Scientist: What surface of the target does this antibody Fv cover?

Colleague: The target is an AsnC family transcriptional regulator from Bacillota, and the covered patch spans helices, strands and connecting loops, mixing hydrophobic and charged side chains. All structures and binding effects here are inferred by computation, not observed.

Scientist: The target sequence is: MSCYFEIETKPDNLSQVTDILYKNDTVTQIYRVTGRDKLHVHAVASSSDEMELFLHNVIDTLPGIVSCSCNTILSRIKDIKGLRL

The starting heavy and light chains, each numbered sequentially, are: VH: QVQLVQSGAEVKKPGASVKVSCKASGYTFDNYMISWVRQAPGQGIEWMGWIFPYYDYTNYAQKVQGRVTMTTDRSTSTAYMDLRSLRSDDTAVYYCARGGGFRPFSSSSEPYMMVWGQGTTVTVSS VL: DVVMTQSPLSLPVTLGQPASISCRSSQSVVVSSGSNYLNWFQQRPGQSPRRLIYKASNRASGVPDRFSGSGSGTDFTLKISRVEAEDVGFYYCMQDYKGPYTFGGGTKVEIK

Computed backbone of the complex, before any changes:
């Protein structure tokens, strides 16, 4: 099960939130995006129960969160290519 | 009912230290920031810092940086503020306050609420 | 640091009349999604402060609807539509956008 998060923090908390998410094994990708103090985060869990634990134990404990949206990824239509020449 | 109960009044000499406690009840202690502020006699309110118990993250006001340590004991739901090298201008009422927090996946409908302790008077005099 | 400037410093009011308190921040306290991290507190004589308003315009639980907050960015206002005797005391604005969190100097509201 894969989820995509858009997270905005207060200025002082961006590095703290990034560090927390970086150390968590459920999180697979973190992107610092345009706008102030915003992250796009991908997480993958083996079940919906494990994802729910991640939401409550990790996302709900993040310091200084201004907003957070979460979308479940239904399918990968086009994925990252490992192409080189 | 959310409640913060602080330790009693203290009288100290210059150069000493003071440790004020703040016992929390009625909520999940780990999930909320505790701020410490002070108010000198007849003066406004000055922020000293905050601690986030879940991660032990702290942020201190520059004016007290190097003299203050904020800690928690999560097993007793108690926050502490330790102020060292006391001066006469540290005489104030010290408050702990629980800040609100955004919890996007909590089933709770608790509003963003700040609750203050009753205050602890610290007097620094020779 | 974000400097918070309140005016007036003293506000004598007549019972039942409106009161208005201004707060200005030295820099913007708005996040990119539009929320203003500006609070208003009331401190009655001999009591701990009490939050009236958070995020510039939201009343805290249990606060009477005669209190309202407005403003955005750097300029904010607290209004009391009809002052009651229990409204006597000090009022502070406070920003919790960026550390160190800072308070305004306070406004004393008293009945004349």
């Amino acid at each position: 099960m894969s989820c995509y998060f858009e997270i905005e923090t207060k200025p002082d908390n961006l590095s703290q939130v990034t560090d927390i998410l970086y150390k968590n094994d459920t999180v697979t990708q973190i992107y610092r995006v345009t706008g102030r103090d915003k992250l796009h985060v991908h997480a993958v869990a083996s079940s919906s129960d494990e994802m729910e634990l991640f939401l409550h134990n990790v996302i709900d404990t993040l310091p200084g969160i201004v907003s957070c949206s979460c979308n479940t990824i239904l399918s990968r239509i086009k994925d990252i290519k490992g192409l080189r020449l | 009912q959310v409640q913060l109960v602080q330790s009693g009044a203290e009288v100290k000499k210059p150069g000493a230290s003071v440790k004020v406690s703040c016992k929390a009840s009625g909520y999940t202690f780990d999930n909320y920031m505790i701020s410490w502020v002070r108010q000198a006699p007849g003066q406004g309110i000055e922020w000293m810092g905050w601690i986030f118990p879940y991660y032990d993250y702290t942020n201190y006001a520059q004016k007290v940086q190097g003299r203050v340590t904020m800690t928690t004991d999560r097993s007793t739901s108690t926050a502490y503020m330790d102020l060292r090298s006391l001066r006469s201008d540290d005489t104030a009422v010290y408050y702990c306050a629980r800040g609100g927090g955004f919890r996007p996946f909590s089933s709770s409908s608790e509003p963003y609420m700040m609750v203050w302790g009753q205050g602890t008077t610290v007097t620094v005099s020779s | 640091d974000v400097v918070m400037t309140q005016s007036p410093l003293s506000l004598p009011v007549t019972l039942g009349q409106p009161a208005s308190i201004s707060c200005r921040s030295s820099q913007s306290v708005v996040v990119s999604s539009g929320s203003n991290y500006l609070n208003w507190f009331q401190q009655r004589p001999g009591q701990s402060p009490r939050r009236l308003i958070y995020k510039a315009s939201n009343r805290a639980s249990g606060v009477p609807d005669r209190f309202s907050g407005s403003g955005s960015g750097t300029d904010f206002t607290l209004k009391i539509s009809r002052v009651e005797a229990e409204d006597v005391g000090f009022y502070y604005c406070m920003q919790d956008y960026k550390g160190p969190y800072t308070f305004g100097g306070g406004t004393k509201v008293e009945i004349k």

If heavy-chain F105Y is the only difference from the parent, meaning the best design so far, does binding remain the same?

Colleague: Yes, it is predicted to stay about the same, so the parent stands. In CDR-H3, Phe105 lies against target Phe5, Leu55, Ile59, Asp60, Cys68 and Cys70. Tyrosine loses Phe5 and the cysteines but keeps the rest, along with backbone hydrogen bonds to target His56 and Asp60, which apparently suffices.

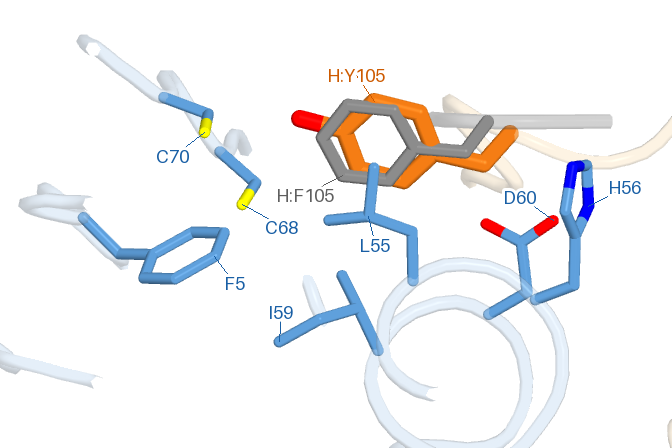
Heavy-chain F105Y near target Phe5, Leu55, Ile59 and Asp60, with the old side chain gray, the new one orange and target residues blue. These views use one predicted model apiece and draw its polar contacts as dashes; the text counts only contacts that most of the models share.

Scientist: What consequence does heavy-chain N59H have for binding?

Colleague: Essentially none is predicted, and the mutation is not kept. Asparagine and histidine both only graze target Asp12 from CDR-H2, so there is probably little to gain or lose.

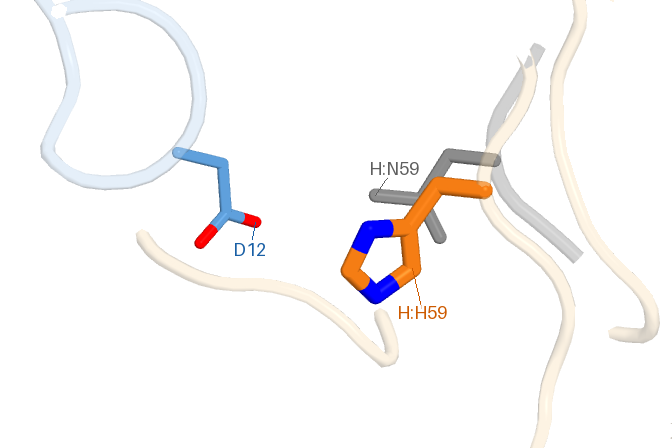
Heavy-chain N59H beside target Asp12.

Scientist: Does heavy-chain P104S retain, exceed or fall short of the parent's binding?

Colleague: It falls far short in the prediction and is dropped. Pro104 in CDR-H3 rests on target Cys68, whereas the serine variant cannot be placed reliably. Proline restricts the backbone, so it may hold this loop in a shape that fits the target.

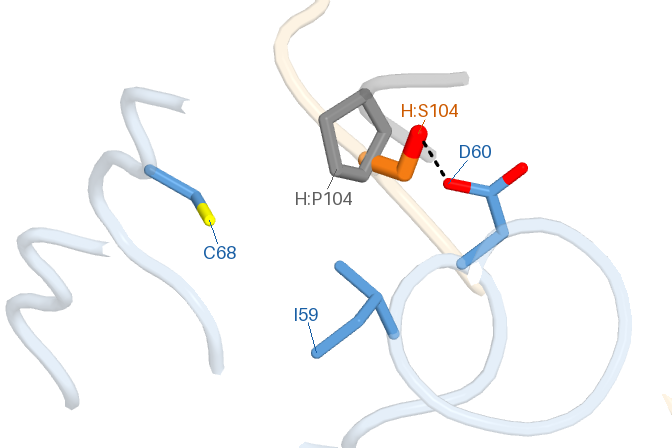
Heavy-chain P104S with target Ile59, Asp60 and Cys68.

Scientist: True or false: the light-chain V30L variant and the parent bind about equally?

Colleague: True, as modelled, so valine stays. Either residue makes a backbone hydrogen bond from CDR-L1 to target Arg36, which should depend little on the side chain. Elsewhere, heavy-chain Tyr55 stops packing against target Thr61, at no evident cost.

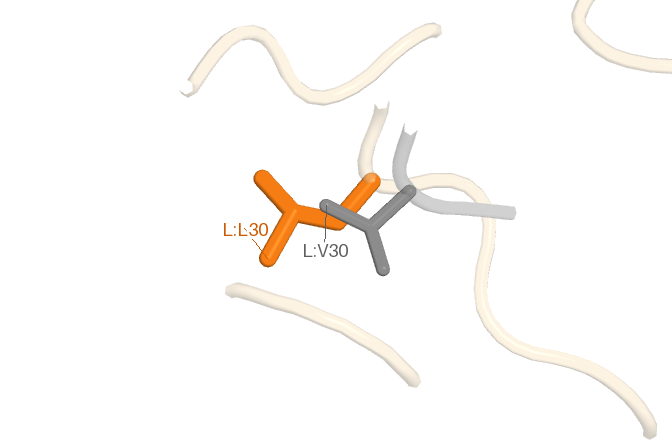
Light-chain V30L, with no target residue near enough to draw.

Scientist: With heavy-chain F102I as the only change, does binding stay the same?

Colleague: No, predicted binding decreases sharply, and phenylalanine stays. Its CDR-H3 ring lies along target Ile65, Val66, Ser67 and Cys68, while the isoleucine variant has no dependable binding arrangement. Hydrophobicity alone seems insufficient; a flat ring may cover this mostly extended segment better than a branched chain.

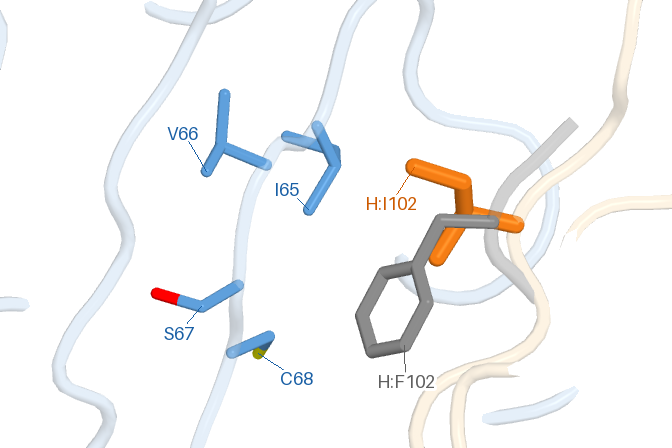
Heavy-chain F102I alongside target Ile65 through Cys68.

Scientist: What does light-chain Y37H do to binding?

Colleague: Binding is predicted to become much weaker, so the mutation is discarded. Tyr37 in CDR-L1 sits against target Lys10 and Val66; with histidine, the antibody's placement is uncertain. The smaller, more polar ring may be a poor partner for valine and the hydrocarbon part of lysine.

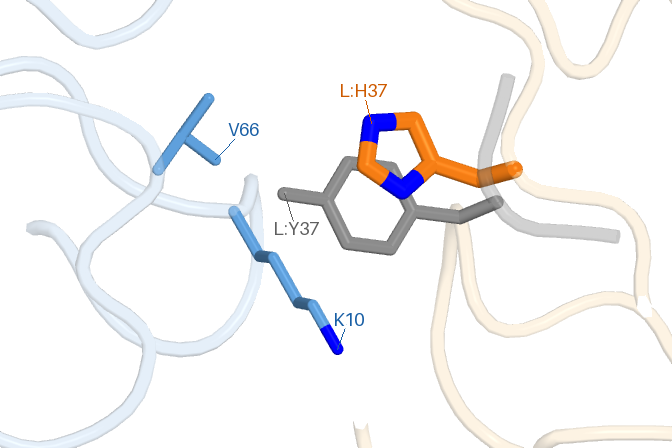
Light-chain Y37H, superimposed on the parent's pose, with target Lys10 and Val66.

Scientist: Does heavy-chain F52Y match, exceed or trail the parent?

Colleague: It exceeds the parent's predicted binding and becomes the new parent. The CDR-H2 ring still rests on target Thr61 and Pro63, and tyrosine adds a hydrogen bond to the Thr61 backbone. The gain plausibly comes from a hydroxyl finding a partner without disturbing the packing.

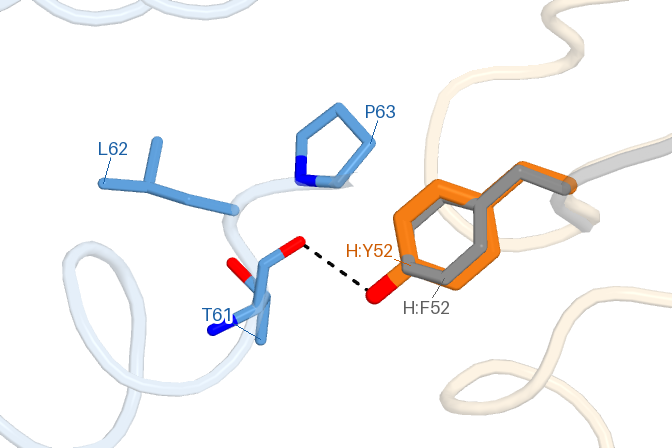
Heavy-chain F52Y with target Thr61, Leu62 and Pro63.

Scientist: Suppose I claim that heavy-chain F105Y, made on this new parent, binds about as well as that parent. True or false?

Colleague: True in the prediction, and Phe105 remains. Tyrosine gives up target Phe5 and Cys70 while preserving packing with Leu55, Ile59 and Asp60 and the backbone hydrogen bonds. Either ring appears acceptable on this patch.

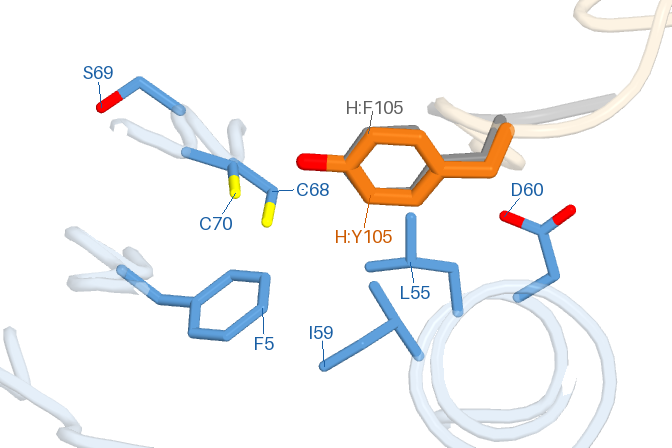
Heavy-chain F105Y among target Phe5, Leu55, Ile59, Asp60 and Cys70.

Scientist: If only heavy-chain F102Y distinguishes a variant from the parent, is binding unchanged?

Colleague: Yes, computed binding is about the same, so the parent is kept. Tyrosine still covers target Ile65, Val66 and Ser67, though not Cys68. Set beside the isoleucine trial, this suggests that the aromatic ring is what matters.

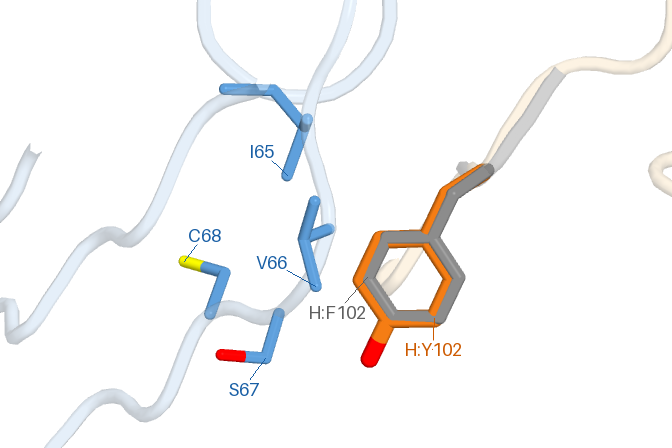
Heavy-chain F102Y beside target Ile65 through Cys68.

Scientist: How does heavy-chain Y55N affect binding?

Colleague: Predicted binding weakens, and tyrosine stays. Tyr55 in CDR-H2 contacts target Ile20, Thr61 and Pro63 and hydrogen bonds to Thr61. Asparagine merely brushes target Gln16 and Ile20, probably being too short to fill the space.

Its neighbours suffer too: heavy-chain Tyr54 loses target Asn57 and Thr61, and heavy-chain Tyr57 loses target Ile20. New contacts from heavy-chain Asn31 to target Thr61 and heavy-chain Phe105 to target Cys68 evidently do not compensate.

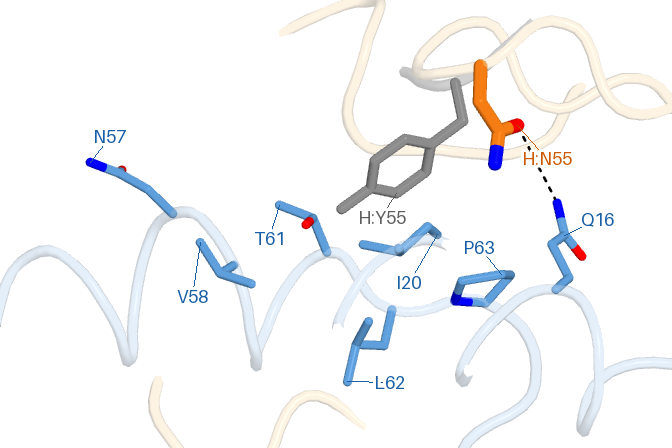
Heavy-chain Y55N with target Gln16, Ile20, Thr61 and Pro63.

Scientist: Does light-chain Y97F retain the parent's binding, surpass it or fall short?

Colleague: It roughly retains it, by prediction, and is not adopted. Both rings lean on target Pro11 from CDR-L3, so the hydroxyl seems dispensable in this parent.

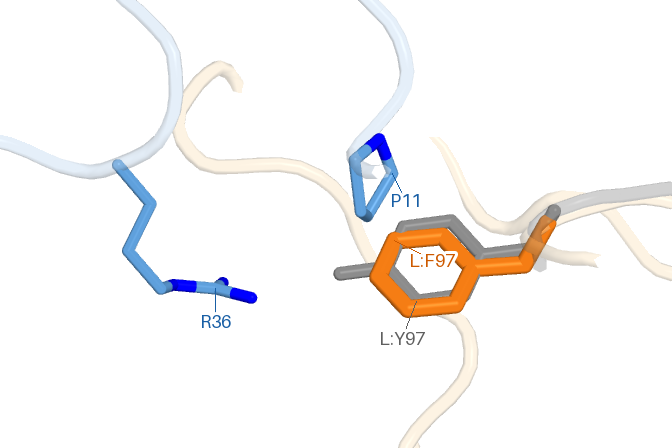
Light-chain Y97F near target Pro11 and Arg36.

Scientist: True or false: heavy-chain Y55W and the parent bind about equally?

Colleague: True, as computed, so Tyr55 remains. Tryptophan loses target Pro63 but keeps Ile20 and Thr61, preserving the hydrogen bond to Thr61 and also bonding to its backbone. Another large aromatic hydrogen-bond donor can apparently do the job.

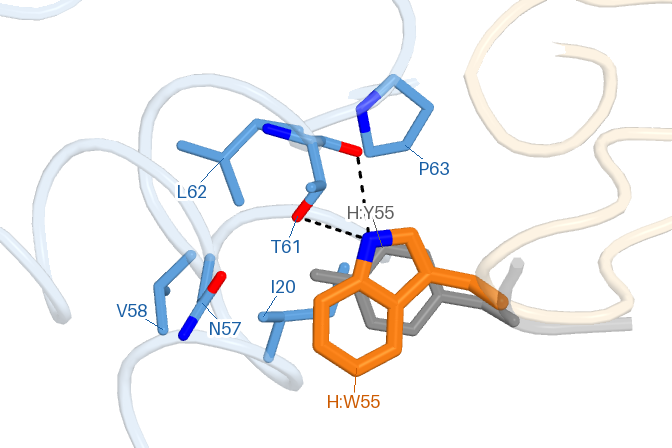
Heavy-chain Y55W with target Ile20, Thr61 and Pro63.

Scientist: If light-chain K98Y is the sole difference, does binding remain the same?

Colleague: No, it is predicted to increase, and this variant becomes the parent. Lys98 in CDR-L3 hardly reaches target Asp12, whereas tyrosine settles against target Pro11, and light-chain Tyr97 gains contact with target Lys10. Aromatic rings pair well with proline, which may outweigh the contacts that light-chain Val31, Ser32 and Ser33 lose with target Glu8.

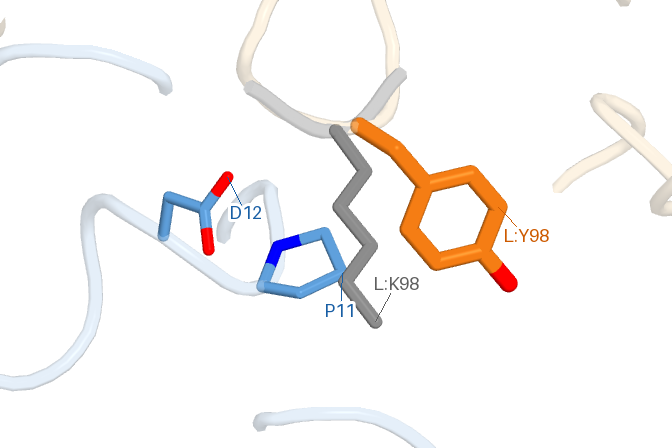
Light-chain K98Y beside target Pro11 and Asp12.

Scientist: What consequence does light-chain Y98L have?

Colleague: Modelled binding becomes weaker, so Tyr98 stays. Leucine still touches target Pro11, but light-chain Tyr97 loses target Lys10, while light-chain Ser32 and Ser33 regain hydrogen bonds to target Glu8. I infer that the ring, and perhaps its effect on its neighbour, is worth more than those bonds.

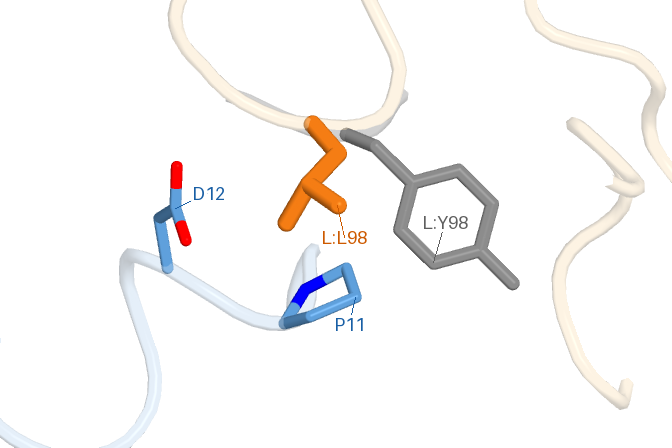
Light-chain Y98L beside target Pro11 and Asp12.

Scientist: With light-chain Tyr98 in place, does light-chain Y97F retain, exceed or fall short of the parent's binding?

Colleague: It falls short in the prediction and is dropped. Phenylalanine keeps target Lys10 and Pro11 and adds Arg36 and Val66. Light-chain Tyr98 also gains a hydrogen bond to target Arg36, and heavy-chain Pro104 reaches target Ile65. These gains do not explain the decline, but the trial shows that a mutation neutral in one parent can be costly in another.

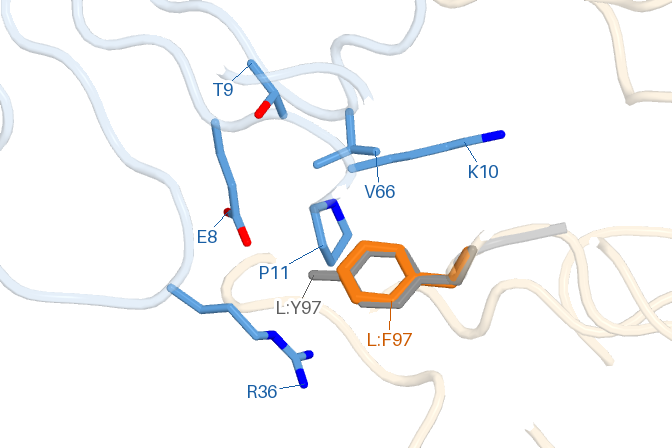
Light-chain Y97F with target Lys10, Pro11, Arg36 and Val66.

Scientist: Take the claim that heavy-chain Y57V binds about as well as the parent. True or false?

Colleague: False; it is predicted to bind better and becomes the parent. Tyr57 in CDR-H2 lies against target Gln16 and Ile20 and hydrogen bonds to Asp19, while valine only skims Gln16. Elsewhere, heavy-chain Pro104 gains target Ile65 and light-chain Tyr97 gains target Val66. The local losses cannot explain the improvement; perhaps removing bulk lets other loops sit better.

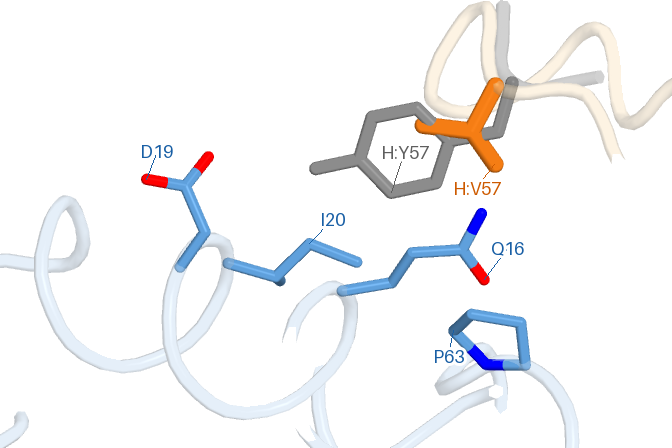
Heavy-chain Y57V with target Gln16, Asp19, Ile20 and Pro63.

Scientist: With light-chain S33F as the only change, does binding hold steady?

Colleague: No, it is expected to decrease, so serine stays. Ser33 in CDR-L1 has no consistent target contact in this parent. Phenylalanine reaches target Ser67, but heavy-chain Pro104 loses target Ile65, so the added bulk may disturb how CDR-H3 sits.

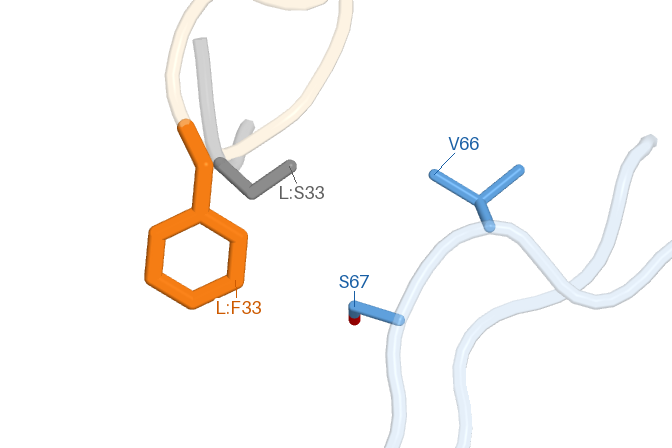
Light-chain S33F near target Val66 and Ser67.

Scientist: What effect does heavy-chain Y55L have on binding?

Colleague: Predicted binding becomes far weaker, and the mutation is discarded. Leucine keeps target Ile20 but loses Pro63 and both the packing and hydrogen bond with Thr61. Heavy-chain Met33 also loses target Pro63, and heavy-chain Pro104 loses target Ile65. Together with asparagine and tryptophan, this points to a need for a large ring that can hydrogen bond to target Thr61.

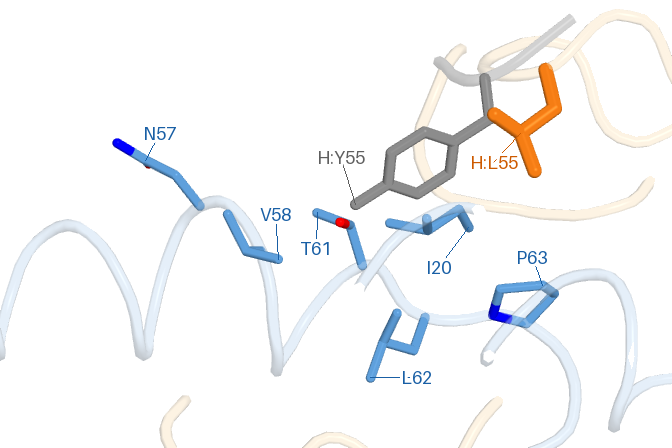
Heavy-chain Y55L with target Ile20, Thr61 and Pro63.

Scientist: Which design is best overall?

Colleague: The one carrying heavy-chain F52Y+Y57V and light-chain K98Y. It is predicted to bind far better than the starting design, with moderate confidence in the modelled interface. Its sequences are: VH: QVQLVQSGAEVKKPGASVKVSCKASGYTFDNYMISWVRQAPGQGIEWMGWIYPYYDVTNYAQKVQGRVTMTTDRSTSTAYMDLRSLRSDDTAVYYCARGGGFRPFSSSSEPYMMVWGQGTTVTVSS VL: DVVMTQSPLSLPVTLGQPASISCRSSQSVVVSSGSNYLNWFQQRPGQSPRRLIYKASNRASGVPDRFSGSGSGTDFTLKISRVEAEDVGFYYCMQDYYGPYTFGGGTKVEIK

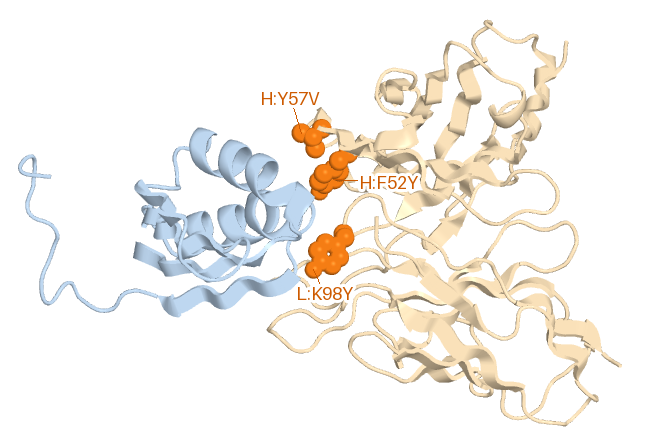
The whole final complex, with the target pale blue, the binder pale orange and side chains that differ from the start as orange spheres.

Scientist: So what does this target want from a binder?

Colleague: The predictions favor aromatic hydrogen-bond donors around target Thr61 and Pro63: tyrosine at heavy-chain 52, and tyrosine or tryptophan at 55. At nearby heavy-chain 57 they prefer the smaller valine to tyrosine. Along target Ile65 to Cys68, they favor a ring at heavy-chain 102 and proline at 104, with phenylalanine or tyrosine at 105 against target Leu55 and Ile59.

Around target Lys10 and Pro11, they favor tyrosines at light-chain 37, 97 and 98. Light-chain Asp96 also forms a modelled salt bridge with target Lys10, though no trial tests it.

They argue against aliphatic replacements for the rings at heavy-chain 55 and 102 or light-chain 98, smaller polar residues at heavy-chain 55 or light-chain 37, serine at heavy-chain 104, and a bulky ring at light-chain 33. Extra contacts alone do not ensure better predicted binding; a side chain also seems to need to leave the neighbouring loops well seated.